# Side-chain swaps in a minibinder for V-type ATP synthase subunit F

The target is V-type ATP synthase subunit F from Bacillota.

Target sequence: MHMKLITDNRELALGSRLSGIQTREVDEHTDLSEEWNMAVEDTDLGVLYLSKHVAEALQEEIDTFRAKHHRPIVVVLPEQKEN

Starting binder: SDARERAEELVERFVSFKRQRGRSVDEELVERVLALLEELAEVIERRFPDEPEVRRRFFGMFFIIFFLKADSDEGVKAVIRVAEEMKDALERLQ

Predicted starting complex, target first:
Amino acid sequence: MHMKLITDNRELALGSRLSGIQTREVDEHTDLSEEWNMAVEDTDLGVLYLSKHVAEALQEEIDTFRAKHHRPIVVVLPEQKEN
Amino acid sequence: SDARERAEELVERFVSFKRQRGRSVDEELVERVLALLEELAEVIERRFPDEPEVRRRFFGMFFIIFFLKADSDEGVKAVIRVAEEMKDALERLQ
Repeated sequence: MHMKLITDNRELALGSRLSGIQTREVDEHTDLSEEWNMAVEDTDLGVLYLSKHVAEALQEEIDTFRAKHHRPIVVVLPEQKEN
Repeated sequence: SDARERAEELVERFVSFKRQRGRSVDEELVERVLALLEELAEVIERRFPDEPEVRRRFFGMFFIIFFLKADSDEGVKAVIRVAEEMKDALERLQ
């Protein structure tokens, strides 16, 4: 079992990589739905971390997924900028 | 476990460092964070009893989030909410 982070925040991406977490650093040009699909299709993934901005863009996908699936655990991280 | 104890020590050191620089965080919120680390450690050990790398990754991520957010009571409350959601999700994992 491993963990993955999808984030638009460079500091979070750096820190998570130092913690041994596979990290996808994304930006405004990234197809977030594609990144989401690739992540949830990974049968070895136990935990998927999403920064808040990424999770907001994927809200419907997350809600639908949680209703039907137990794994990966999807964890939405707090906003990295001062609220 | 060693990872939990390290995370708790780092939280305390970071709170002390922030106070020396004129930033304050409610001590009750810090105590809640420390209590949640203990609760989370128990759930992680129950779910992944022989996987110390999993524990290290959970606490590593928690520490990074805390480090980035622990400048204010609102930031610490957000960390508490995430930790509670992680604990609840781990308890439902099969």

Every structure and outcome here is computed, with no lab measurement behind it.

## Mutant 1

What does p.Leu68Ile, in the binder's third helix, do to the interaction?

Prediction: It loosens it. Neither version has a reliably modelled position on the target, so contacts cannot say why. The starting binder remains the working design.

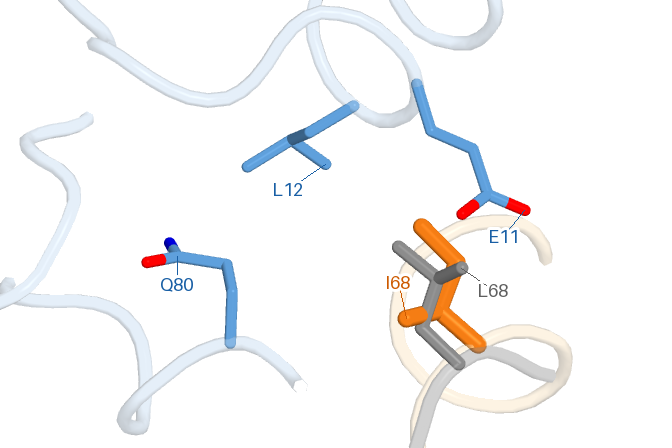
The p.Leu68Ile swap with target Glu11, Leu12 and Gln80: old side chain gray, new one orange, target residues blue. Throughout, dashed lines are the polar contacts of just the one model drawn; the text counts only contacts that most of the models share.

## Mutant 2

How does p.Lys69Phe rank against the working design?

Prediction: Far above it. The previously unplaced binder now docks, with Phe69 in helix 3 lying against the target's Pro78, Glu79 and Gln80. A flat ring probably suits this proline-containing loop better than a flexible, charged lysine. This becomes the working design.

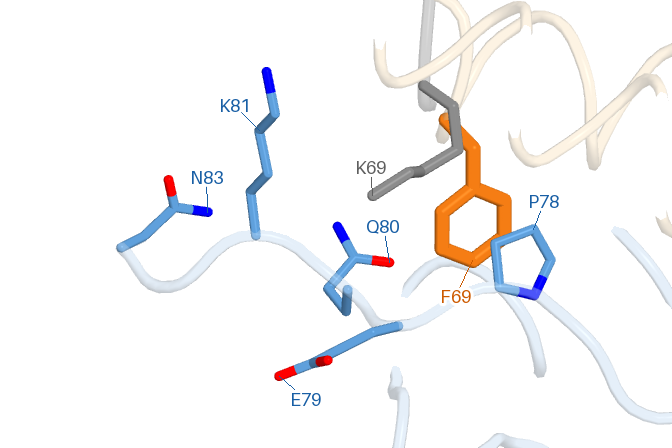
The p.Lys69Phe swap with the target's Pro78 to Lys81.

## Mutant 3

How does affinity change with p.Ala78Ile plus p.Gln94Ile?

Prediction: It falls sharply, and the docking becomes uncertain. Binder Ala78, in helix 4, sits against target Pro78, while the terminal Gln94 has no lasting contact. Isoleucine may crowd the proline, but neither swap is tested alone.

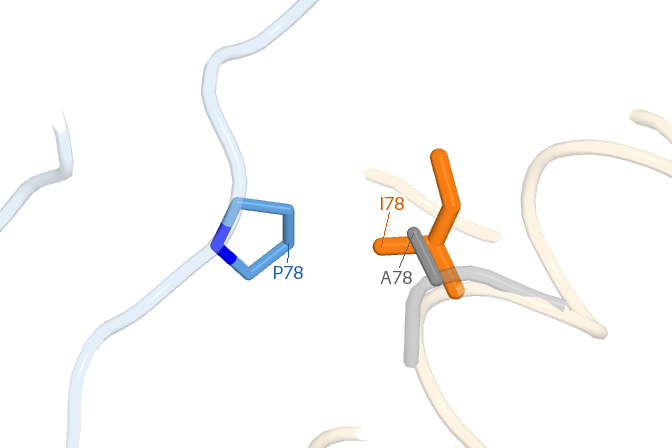
The p.Ala78Ile swap with target Pro78.

## Mutant 4

Does p.Phe69Ala with p.Val79Thr make a weaker or stronger partner?

Prediction: Much weaker, it appears, with no dependable docking. Alanine removes the ring covering the target's Pro78 loop, and threonine adds polarity where binder Val79 grazes Pro78. Either could contribute.

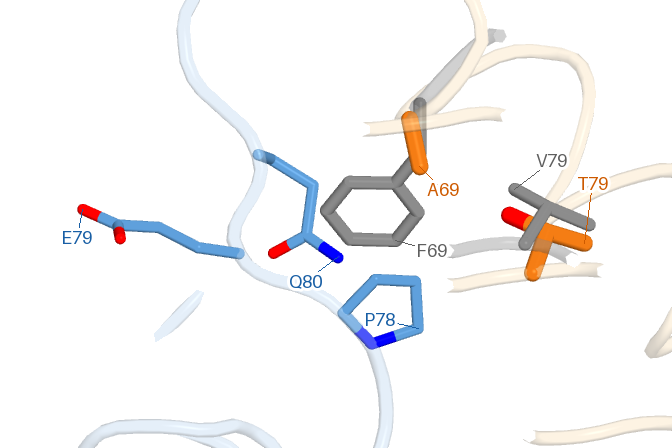
The p.Phe69Ala and p.Val79Thr swaps with target Pro78, Glu79 and Gln80.

## Mutant 5

What do p.Phe69Lys and p.Leu90Gln do to the interaction?

Prediction: They loosen it greatly, leaving the binder unplaced. Restoring Lys69 undoes the gain of mutant 2, which could explain everything. Any added cost of replacing Leu90, a nonpolar partner for target Ile73, stays hidden.

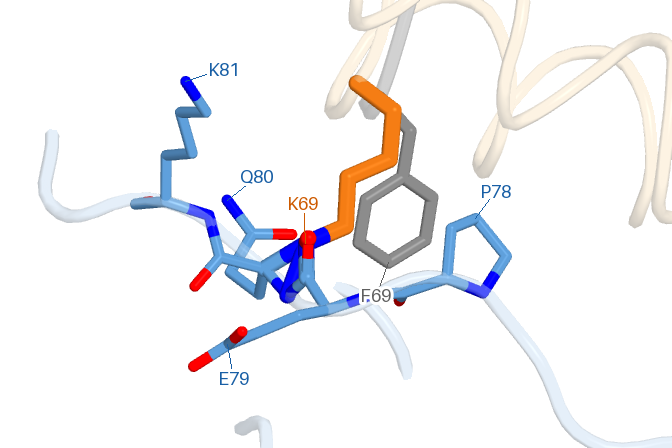
The p.Phe69Lys swap with the target's Pro78 to Lys81.

## Mutant 6

Where does p.Arg57Asn with p.Ala89Phe rank?

Prediction: Far below the working design, with no clear binding arrangement. Binder Arg57 leans on target Met3 and hydrogen-bonds to the Gly20 backbone, while binder Ala89 meets target Ile73. Asparagine may be too short, phenylalanine too bulky, or both.

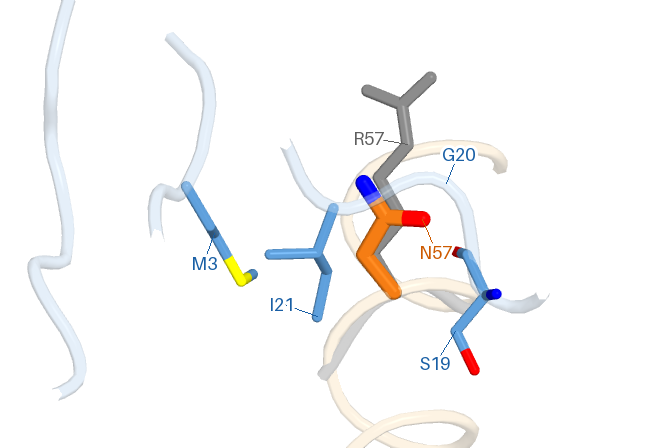
The p.Arg57Asn swap with target Met3, Ser19, Gly20 and Ile21.

## Mutant 7

What happens to affinity with p.Met61Phe?

Prediction: It drops steeply. Met61, in binder helix 3, nestles among target Leu5, Ser16, Ile21 and Tyr49. Phenylalanine keeps the last three and adds Leu12 and Leu77, but loses Leu5, and binder Arg57 leaves target Met3. The rigid ring seems to fit less well than flexible methionine, despite its new neighbours.

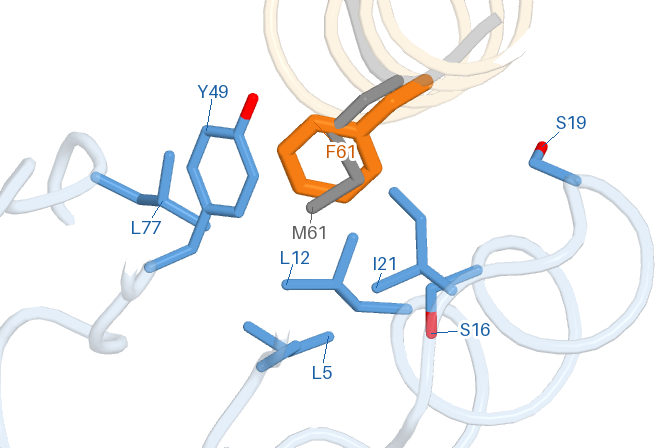
The p.Met61Phe swap with target Leu5, Leu12, Ser16, Ile21, Tyr49 and Leu77.

## Mutant 8

Is the p.Met61Lys mutant a weaker or stronger partner?

Prediction: Far weaker, and it no longer docks convincingly. Lysine is flexible like methionine, but its charge is probably costly to bury among target Leu5, Ile21 and Tyr49.

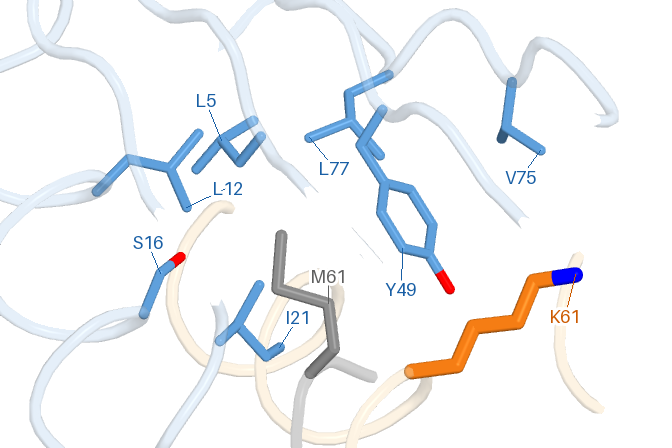
The p.Met61Lys swap with target Leu5, Ser16, Ile21 and Tyr49.

## Mutant 9

How do p.Met61Phe and p.Leu68Ile together affect the interaction?

Prediction: They loosen it greatly. Binder Ile68 keeps leucine's contacts with target Glu11 and Leu12, and Phe69 gains Leu12. However, Phe61 again misses target Leu5, and Arg57 loses both Met3 and its hydrogen bond to Gly20. Mutant 7 suggests Phe61 is enough to explain the drop.

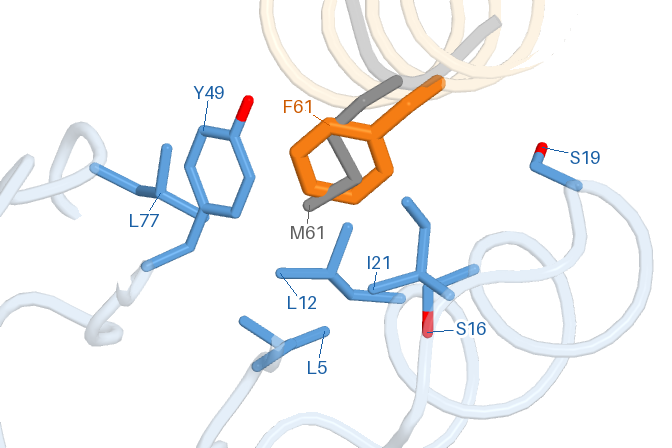
The p.Met61Phe swap with target Leu5, Ser16, Ile21 and Tyr49.

## Mutant 10

How does p.Phe69Val rank against the working design?

Prediction: Far below it. Valine still reaches target Pro78 and Gln80 but loses Glu79. New contacts, binder Ile65 with target Pro78 and binder Leu93 with target His70, do not compensate. A small nonpolar group apparently covers too little of the loop.

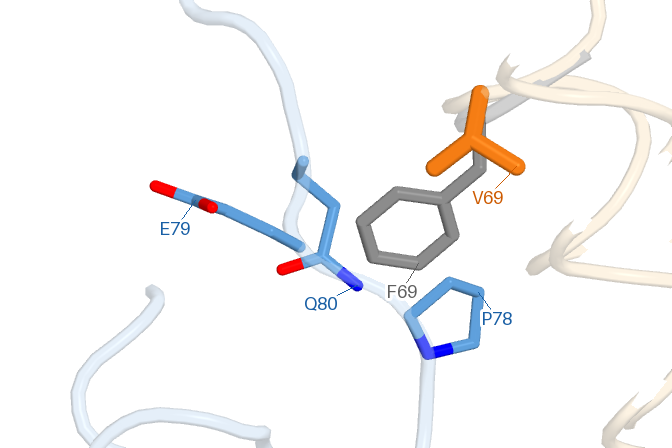
The p.Phe69Val swap with target Pro78, Glu79 and Gln80.

## Mutant 11

How does affinity change with p.Phe69Trp?

Prediction: It holds about steady. Tryptophan retains target Pro78, Glu79 and Gln80, adds Leu12 and hydrogen-bonds to the Glu79 backbone. Either aromatic ring seems to serve, though the contacts do not explain why the extras bring no gain. The working design keeps Phe69.

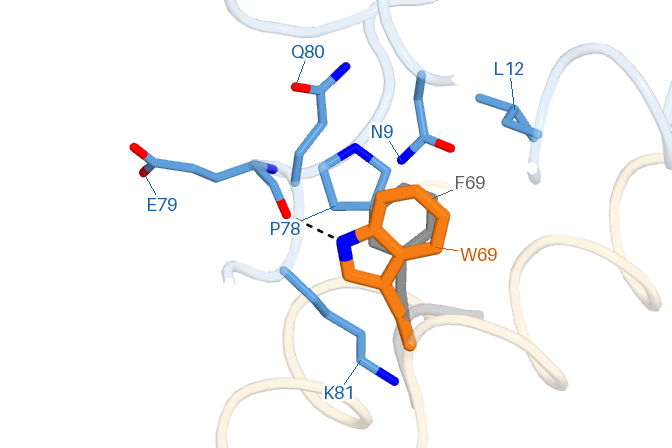
The p.Phe69Trp swap with target Leu12, Pro78, Glu79 and Gln80.

## Mutant 12

Does p.Phe69Ile with p.Leu90Gly make a weaker or stronger partner?

Prediction: Much weaker, with no settled position. Isoleucine offers the target's Pro78 loop no ring, while glycine removes the side chain meeting target Ile73 and may destabilize binder helix 4. Their effects cannot be separated.

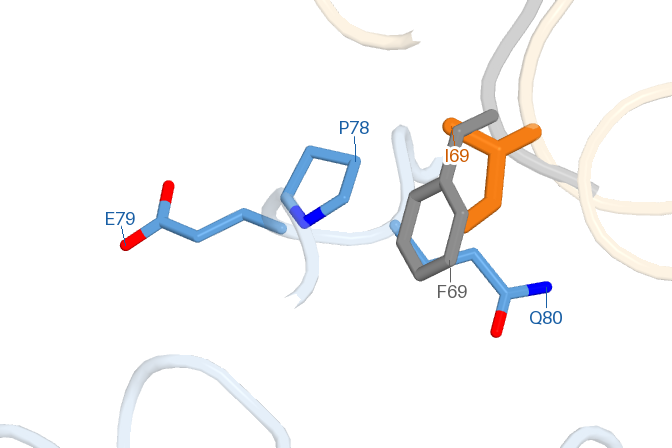
The p.Phe69Ile swap with target Pro78, Glu79 and Gln80.

## Mutant 13

What do p.Phe69Glu and p.Met86Glu do to the interaction?

Prediction: They loosen it severely, and the docking is unreliable. One glutamate replaces the ring beside target Glu79, where like charges could repel. The other replaces a methionine resting on target Tyr49 and Val75, a largely nonpolar surface. Both are plausible causes.

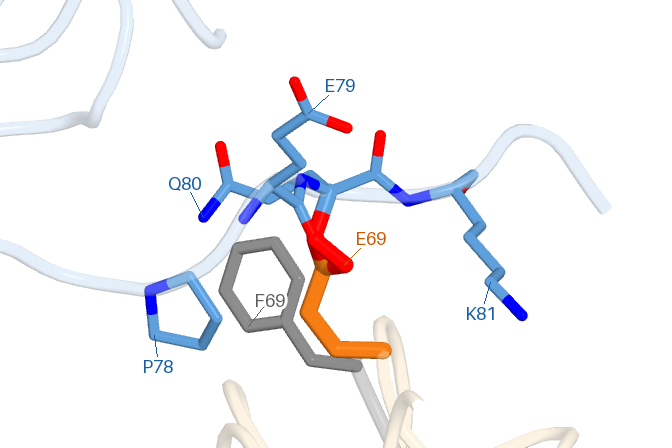
The p.Phe69Glu swap with the target's Pro78 to Lys81.

## Mutant 14

Where does p.Ile65Pro with p.Phe69Glu rank?

Prediction: Far below the working design, without a trustworthy placement. Binder Ile65 lies against target Leu77, and proline there may kink helix 3. The ring at 69 goes too, so neither swap can be singled out.

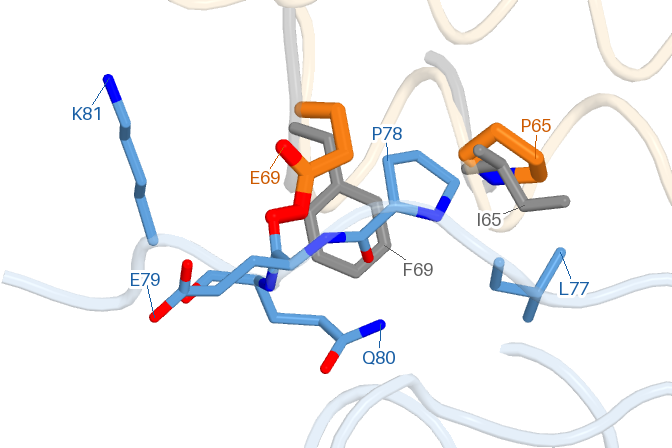
The p.Ile65Pro and p.Phe69Glu swaps with the target's Leu77 to Lys81.

## Mutant 15

What happens to affinity with p.Glu85Gln plus p.Met86Leu?

Prediction: It rises. In binder helix 4, Glu85 only brushes target Val76, whereas Gln85 hydrogen-bonds to its backbone. An amide can donate a hydrogen bond, which a carboxylate cannot. Leu86 trades methionine's firm contact with target Tyr49 and Val75 for a light touch on these and Ile73. The new bond may explain the gain, but only the pair is tested. Both swaps join the working design.

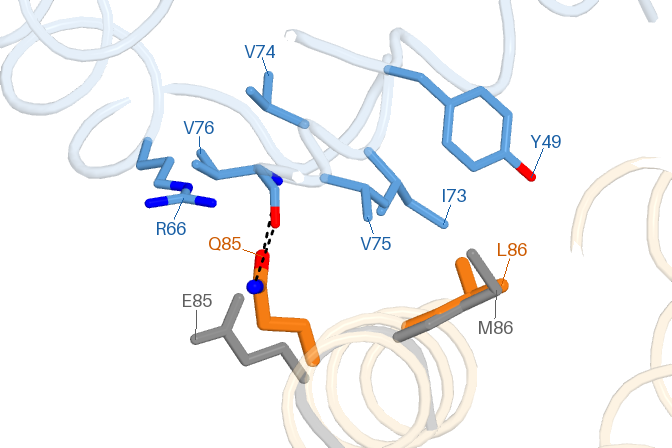
The p.Glu85Gln and p.Met86Leu swaps with target Tyr49, Ile73, Val75 and Val76.

## Mutant 16

In this background, does p.Met61Phe make a weaker or stronger partner?

Prediction: Weaker, it appears. Phe61 again trades target Leu5 for Leu12 and Leu77. Binder Phe69 gains target Leu12, but Arg57 loses Met3. The recurring losses suggest a mismatch in shape, and Met61 stays.

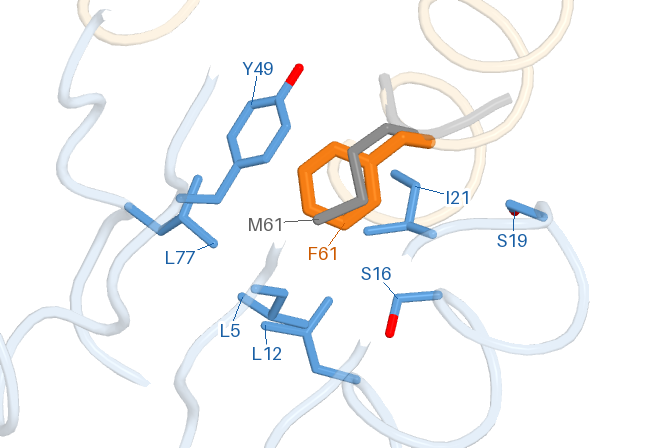
The p.Met61Phe swap with target Leu5, Leu12, Ser16, Ile21, Tyr49 and Leu77.

## Mutant 17

What do p.Leu68Ile and p.Ala89Gly do to the interaction?

Prediction: They tighten it. Ile68 keeps target Glu11 and Leu12, while Gly89 retains only slight contact with target Ile73. Binder Gln85 gains target Val75 and a hydrogen bond to Arg66, and binder Leu86 settles onto target Tyr49. Removing a methyl group may let helix 4 sit closer, though neither swap is isolated in this background. Both are kept.

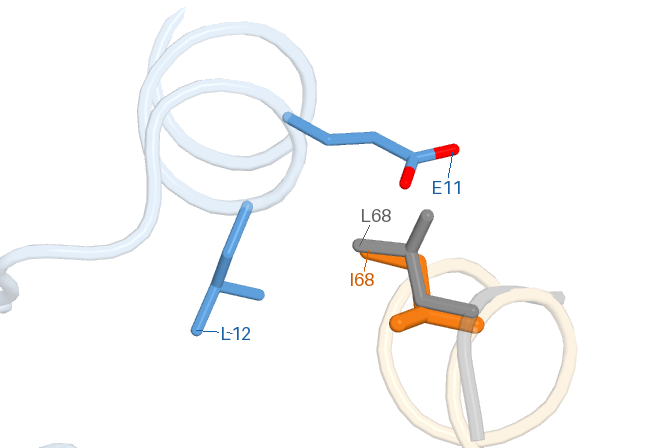
The p.Leu68Ile swap with target Glu11 and Leu12.

## The final design

Mutant 17 is the best overall, predicted to bind far better than the start and with a confidently modelled interface. It carries p.Leu68Ile, p.Lys69Phe, p.Glu85Gln, p.Met86Leu and p.Ala89Gly.

Final binder: SDARERAEELVERFVSFKRQRGRSVDEELVERVLALLEELAEVIERRFPDEPEVRRRFFGMFFIIFFIFADSDEGVKAVIRVAEQLKDGLERLQ

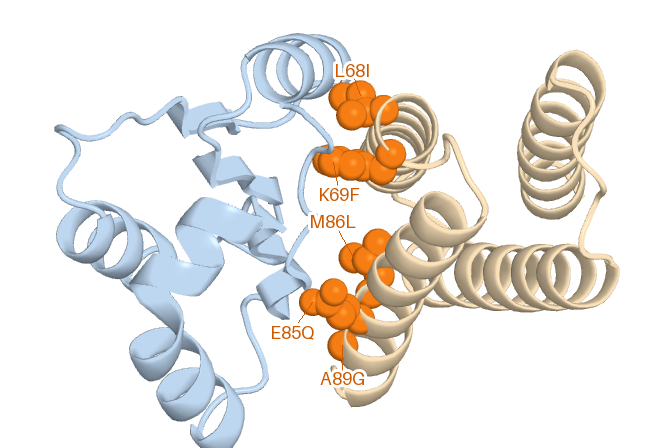
The final complex, target pale blue and binder pale orange, with side chains that differ from the start as orange spheres.

## What this target wants

The predictions favor a largely nonpolar face on binder helices 3 and 4. The clearest preferences are an aromatic ring at binder position 69, phenylalanine or tryptophan, against the target's Pro78 loop, and a flexible, uncharged methionine at 61 among target Leu5, Ser16, Ile21 and Tyr49.

Evidence from paired swaps is less certain. It favors Gln85 for hydrogen bonds to target Arg66 and the Val76 backbone, Leu86 on target Tyr49 and Val75, Ile68 by target Glu11 and Leu12, and small residues at binder positions 78 and 89. It also supports keeping binder Arg57, Ile65 and Leu90, on target Met3, Leu77 and Ile73 respectively. Binder Phe48, Phe58, Gly60, Ile64, Val82 and Leu93 complete the modelled interface but are never varied.

The predictions argue against lysine or valine at binder position 69, against lysine or phenylalanine at 61, and against assuming that extra contacts mean tighter binding.